Student: The target is a bacterial BON domain-containing protein: MVDGDTGGVVTLRGNVDSMAQKDLTTEYARDVEGVTKVNNEMTVSAMNKKPAESTVVEKVGALLEAVDDASITALVKTTLRYHRSTSALKPTVETHEGIVSMQGNATTAAQKDLATKLVSDLHGVKKVVNNMTVE

The starting minibinder is: SERMRRMMRRMQILLRIALILLLVLAAERGIKPASIEFDPKSENTMVSRATDKDGNTVELEVTYEDDN

A model of the two together, with the target as the first chain:
Amino acid sequence: MVDGDTGGVVTLRGNVDSMAQKDLTTEYARDVEGVTKVNNEMTVSAMNKKPAESTVVEKVGALLEAVDDASITALVKTTLRYHRSTSALKPTVETHEGIVSMQGNATTAAQKDLATKLVSDLHGVKKVVNNMTVE
Amino acid sequence: SERMRRMMRRMQILLRIALILLLVLAAERGIKPASIEFDPKSENTMVSRATDKDGNTVELEVTYEDDN
Repeated sequence: MVDGDTGGVVTLRGNVDSMAQKDLTTEYARDVEGVTKVNNEMTVSAMNKKPAESTVVEKVGALLEAVDDASITALVKTTLRYHRSTSALKPTVETHEGIVSMQGNATTAAQKDLATKLVSDLHGVKKVVNNMTVE
Repeated sequence: SERMRRMMRRMQILLRIALILLLVLAAERGIKPASIEFDPKSENTMVSRATDKDGNTVELEVTYEDDN
């Protein structure tokens, strides 16, 4: 597909404690699908820093799985907010291992069903459990 | 909705970048996240923040633009 589906440029801003941290953010951003160039504009602040705890680093694999679920949850909420027919829905959304569950009220059964369809079509969603009530 | 699909793909890329980098920086600083917040500033810019139980935070901003 060539209809504007090219890679993109990521710009990073914020503070890091060292040039090594800045380089890590560039490397990880470059590895994400859809990124062709990284402009790292983060500032390095040589502040007094505490010793790093390595236990979080050892669990990066488990944290990366949680990243996918958190990303799906945020994507679901954003998708429903910006679609004309579902923008009034404000469900509680949770995602676990790609399974999305939604709770709350919907005005009509059609609106509830549309929300399920839109969410089911999102990349990374394996299953949708729509527990919204129609009232 | 082809427009909706493009927006969702862009947002997914943004969120993945923001979250991965947030977790990498938290690990480097010894911060164990208790909460993670995303604040979309525009359709292509996201601010993300991780906070531990003691209130220590890591924050960064990610902008993603099509190279078009």

Tutor: All the structures and outcomes here are computed, and none has been tested experimentally.

Student: What do the binder mutations L23R, I31A and E65R do?

Tutor: Predicted binding is about unchanged, so the parent sequence stays. L23 lies against target L63 and V67, whereas arginine only grazes L63. Position 31 has no steady contact either way, and R65 still pairs with target V9 through its backbone.

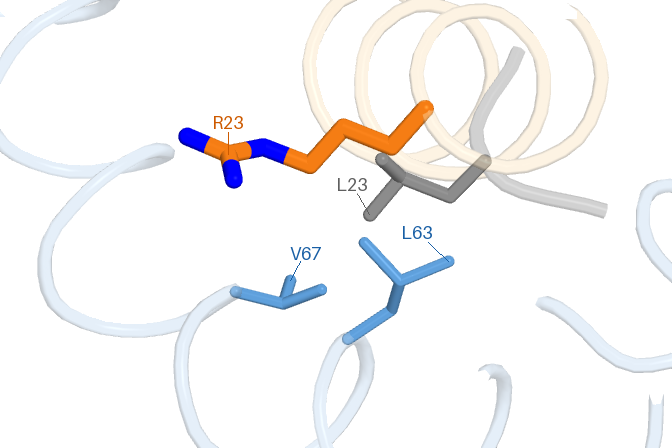
L23R beside target L63 and V67, with the old side chain gray, the new one orange and target residues blue. Here and below, any dashes link polar atoms that lie close in one sampled model; the text counts only contacts that most of the models share.

Student: How about I17K with E61Q?

Tutor: Computed binding goes down sharply, and no reliable complex emerges. Helix residue I17 rests on target V10 and V32, a greasy patch that probably suits lysine poorly. E61Q also removes the charge that pairs with target R13.

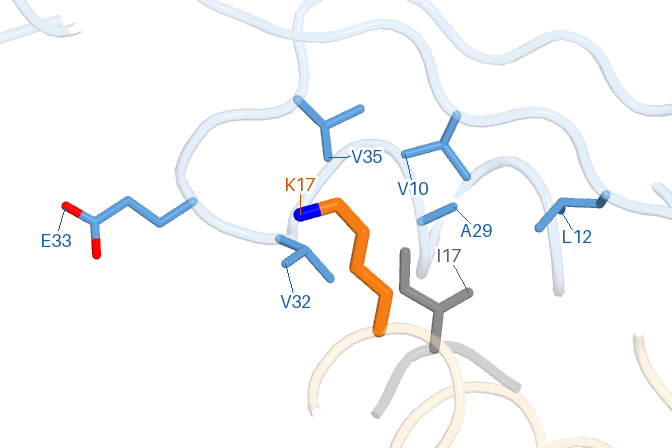
I17K near target V10 and V32.

Student: And M8T, L15W and V62F?

Tutor: This variant comes out far behind in the prediction, with its placement uncertain. In the parent sequence, M8 contacts target L75, T79 and L122, L15 meets target S71, and V62 meets target L12. Threonine may leave a gap, or the aromatic rings may crowd the interface.

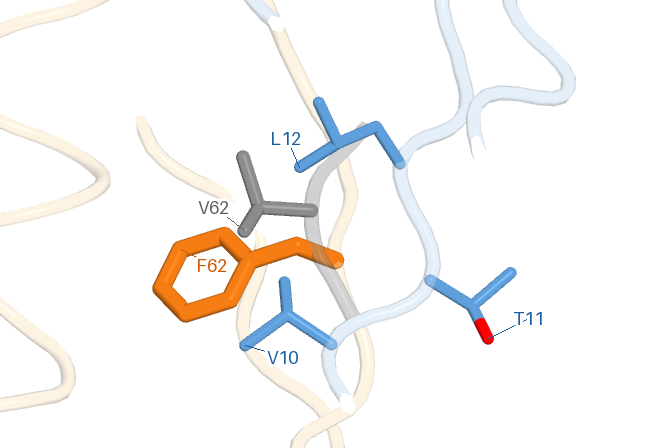
V62F near target V10, T11 and L12.

Student: What about L23R with E65D?

Tutor: Predicted binding is improved, making this the parent sequence. Again R23 only brushes target L63, and D65 keeps the backbone hydrogen bonding to target V9. Binder Q12 even loses target H123, so the contacts don't explain the gain.

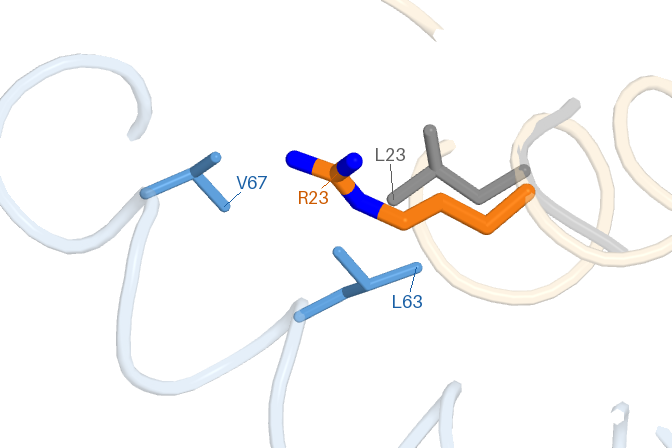
L23R beside target L63 and V67.

Student: Suppose we make Q12R, L19S and E43D.

Tutor: The predicted effect is roughly neutral, and nothing is kept. Q12 and L19 have only faint contacts in this parent sequence, so losing them presumably costs little. Loop position 43 still meets target Y82, now through a backbone hydrogen bond.

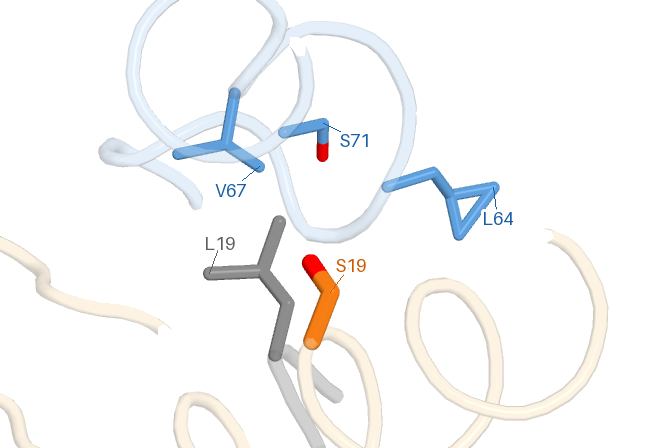
L19S near target L64, V67 and S71.

Student: What happens with R23Q and E43A?

Tutor: Computed binding holds about level, so the parent sequence stands. Glutamine settles against target L64 and V67, while A43 lets go of target Y82. The changes may cancel, or both may matter little.

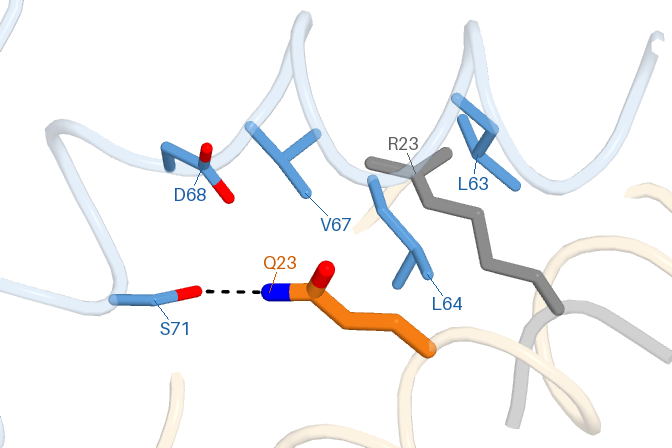
R23Q near target L63, L64 and V67.

Student: How do M8W, L21W and D65F fare?

Tutor: Predicted binding is greatly reduced. Helix residue L21 nestles among target L12, T25 and Y28, but tryptophan retains only T25, suggesting it is too bulky. W8 adds target L118 and F65 adds backbone bonding to target G8, though no mutation is tested alone.

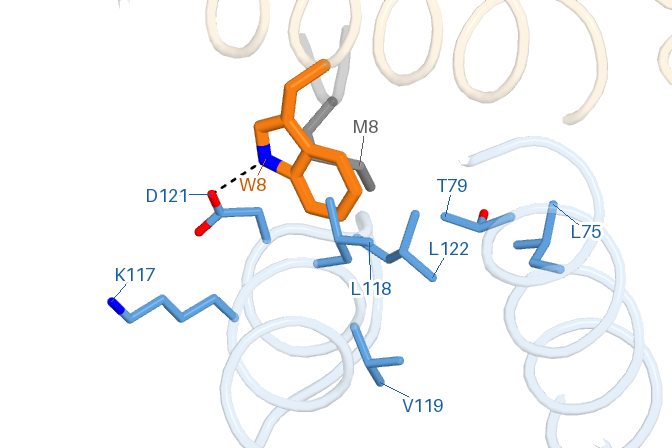
M8W near target T79 and L118.

Student: And M4L, L19S and R23L?

Tutor: The prediction is about even, so none is adopted. L23 regains target L63 and V67, L4 touches target Y82 as well as H83, and position 19 stays marginal. Extra hydrophobic contact does not guarantee a predicted gain.

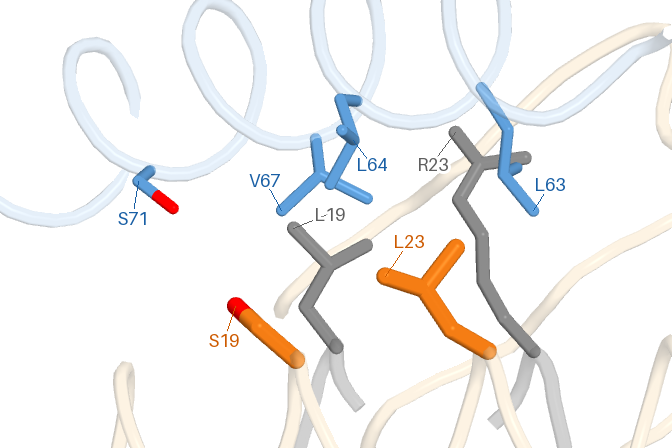
R23L and L19S near target L63, V67 and S71.

Student: What do I13Y, L15M and M46L give?

Tutor: They come out ahead in the prediction and are all carried forward. Where I13 only skims the target's loop, tyrosine lies against V32 and hydrogen-bonds to the E33 backbone. Flexible M15 reaches target T78 as well as L75, while L46 has no steady contact. Either helix mutation could plausibly contribute.

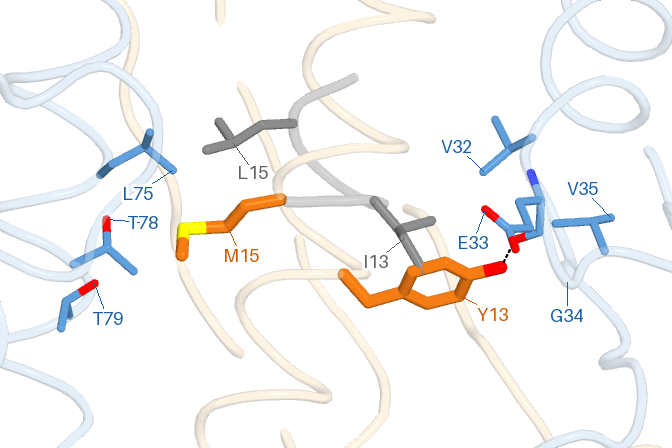
I13Y and L15M with target V32, E33, L75 and T78.

Student: What about R23D, T63Y and N68T?

Tutor: The predicted effect is strongly negative, leaving no trustworthy binding mode. R23 now hydrogen-bonds to target L63, A66 and S71 and pairs with target D68, which aspartate would likely repel. Tyrosine may also disturb strand position 63, where threonine bonds to target T11 and R13. Binder N68 has little contact to lose.

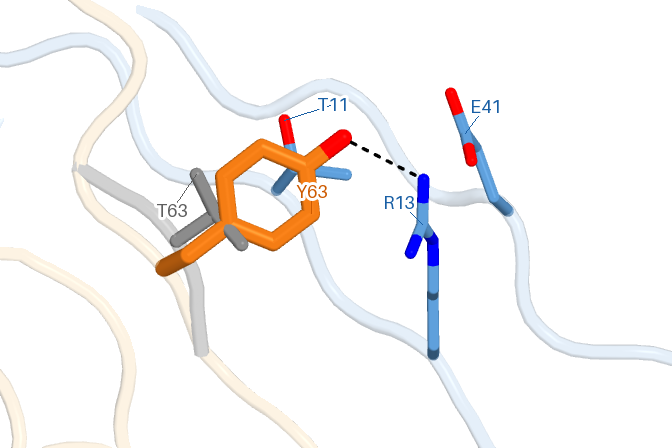
T63Y near target T11 and R13.

Student: And M8Q, M15L and L60I?

Tutor: Computed binding falls steeply. M8 spans target T79, Y82 and H83, but polar glutamine keeps only H83, and nearby helix contacts also vanish. L15 retains methionine's partners and I60 rests on target M42, so M8Q is the likeliest cause.

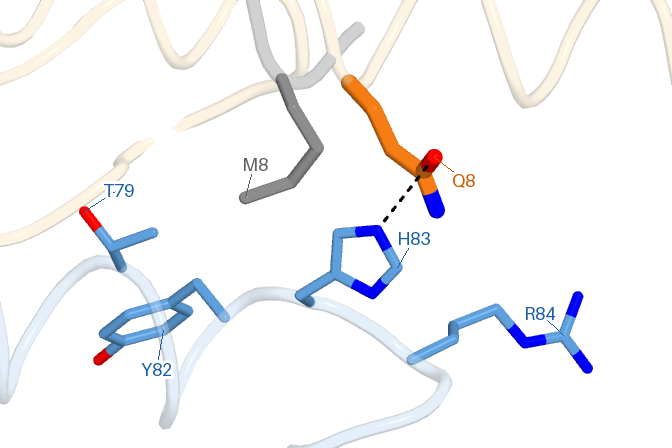
M8Q near target T79, Y82 and H83.

Student: How about I17R, L21W and E28D?

Tutor: Predicted binding is much reduced, and the model cannot place the binder with confidence. Arginine brings charge to the contact with target V32, tryptophan brings bulk to the pocket by target L12, and aspartate shortens the reach toward target Q21 and L24. Any could contribute.

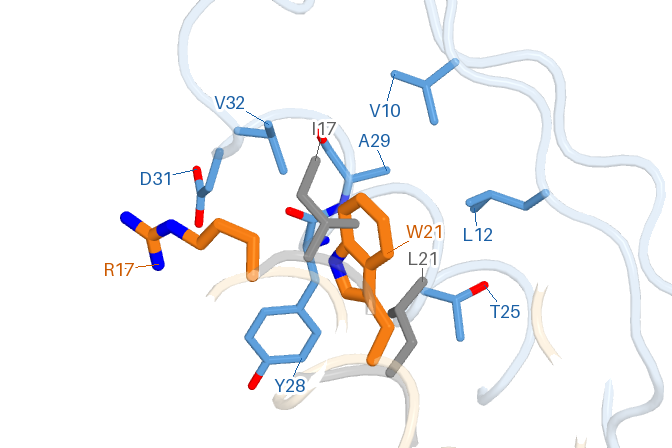
L21W and I17R near target L12, T25, Y28 and V32.

Student: What do R16I, F38Q and E43D do?

Tutor: They come out behind in the prediction. I16 gains target H123 and D43 hydrogen-bonds to target Y82. However, strand residue F38 covers target A74, L75 and T78, and glutamine keeps only T78. Uncovering that nonpolar surface probably outweighs the gains.

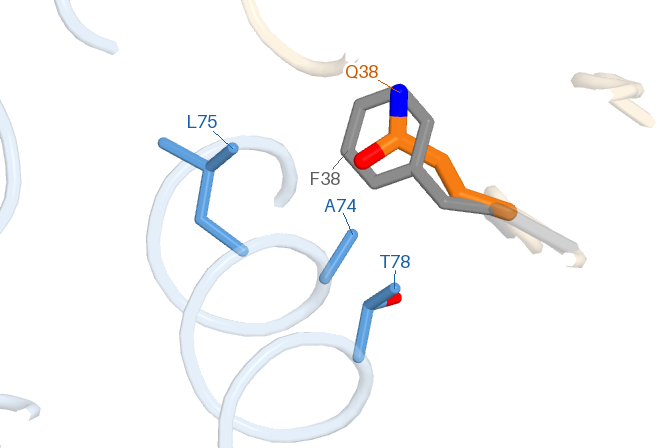
F38Q near target A74, L75 and T78.

Student: And R16L, E61S and D67E?

Tutor: Computed binding goes up, giving a new parent sequence. R16 has no steady partner, whereas leucine fits against target L64 and H123, a plausible source of the gain. E67 keeps aspartate's contacts with target G7, V9 and T36. S61 loses the salt bridge to target R13 but preserves the backbone pairing. That bridge thus seems dispensable, which casts suspicion on I17K in the earlier pair.

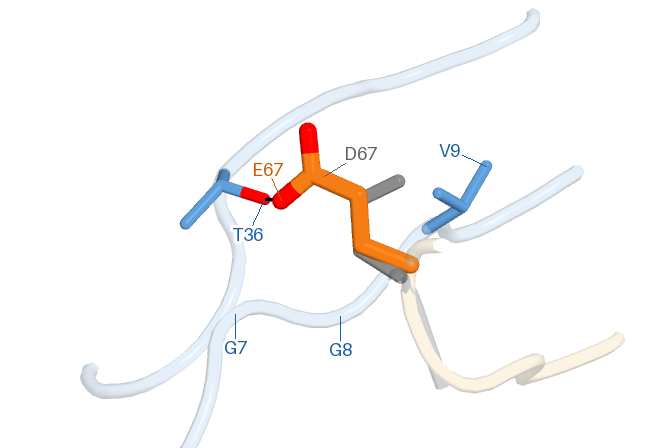
D67E near target G7, V9 and T36.

Student: What happens with M8F, R23F and E28P?

Tutor: The predicted effect is heavily negative. E28 contacts target Q21 and L24 and hydrogen-bonds to S54 and T55; proline loses nearly all of this and may distort the helix. F23 cannot make arginine's hydrogen bonds to the target backbone, and F8 trades target Y82 for L118.

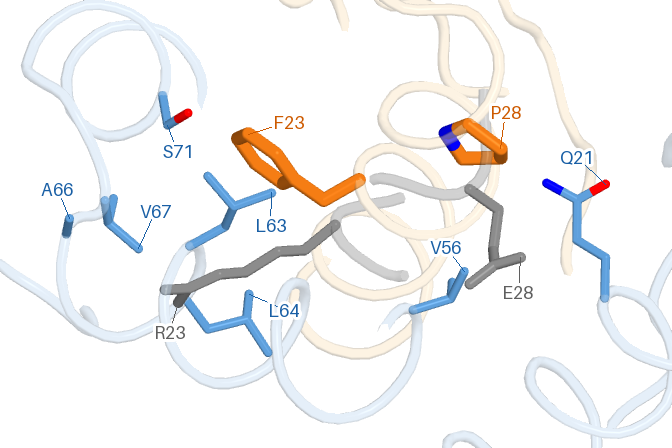
E28P and R23F near target Q21, L63 and A66.

Student: How about R6L, Y13Q and P40D?

Tutor: Predicted binding is reduced. Q13 still bonds to the backbone of target E33 but loses V32, hinting that the ring matters. D40 gains a salt bridge to target R81 while giving up T78, and L6 loses a faint contact with target D3.

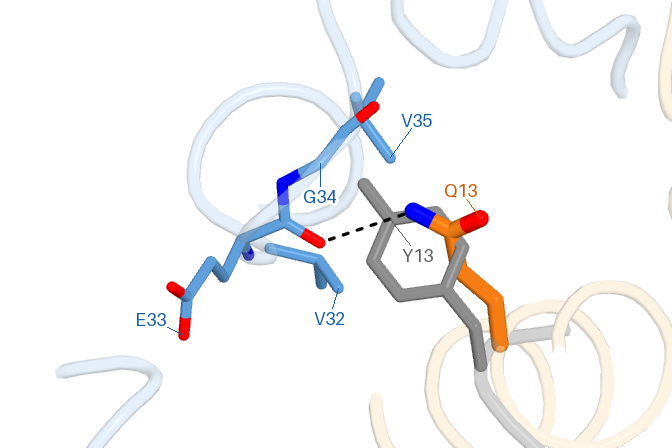
Y13Q near target V32 and E33.

Student: And Q12E, E28D and P40I?

Tutor: Computed binding goes down. E12 keeps target L122 and H123, and I40 keeps target T78 and Y82. D28, one carbon shorter than glutamate, bonds to target Q21 but loses L24, S54 and T55, so insufficient reach is the likely explanation.

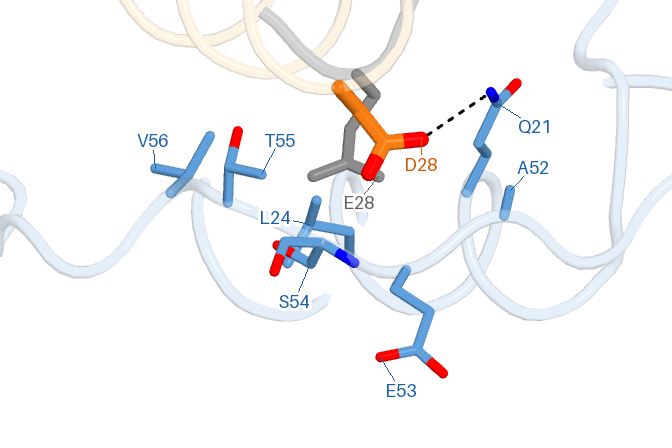
E28D near target Q21, L24, S54 and T55.

Student: Which design is best overall?

Tutor: The one carrying I13Y, L15M, R16L, L23R, M46L, E61S, E65D and D67E. It comes out far ahead of the start in the prediction, with a confidently modelled interface: SERMRRMMRRMQYLMLIALILLRVLAAERGIKPASIEFDPKSENTLVSRATDKDGNTVELSVTYDDEN

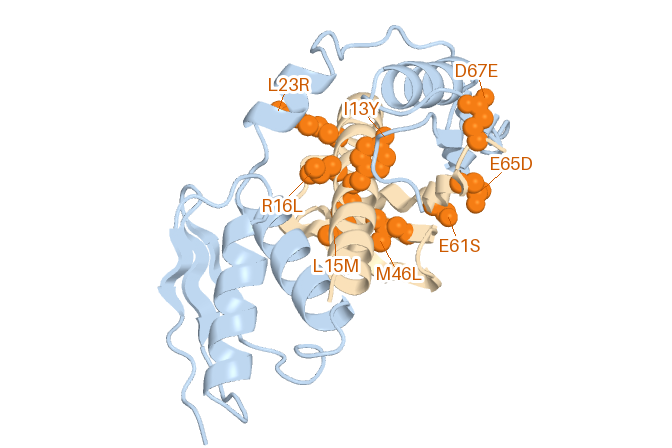
The final complex, with the target pale blue, the binder pale orange and mutated side chains as orange spheres.

Student: What does this target want from a binder?

Tutor: The predictions favor a largely hydrophobic helix face, supported by strands. Binder M8 and F38 cover the target helix from A74 to H83, while I17 and L21 meet target V32, L12 and T25. Tyrosine at 13, methionine at 15 and leucine at 16 appear to extend that surface. Glutamate at 28 has the reach for the target's S54 loop. Binder positions 61, 63, 65 and 67 pair with the target backbone from R13 to G7, and 61 needs no charge.

Since the mutations come in groups, the cautions are inferences. The predictions disfavor positive charge at 17, tryptophan at 21, replacing methionine at 8, glutamine at 38, and aspartate or proline at 28. Position 23 tolerates arginine, leucine or glutamine, but aspartate and phenylalanine appear only in variants with much lower predicted binding.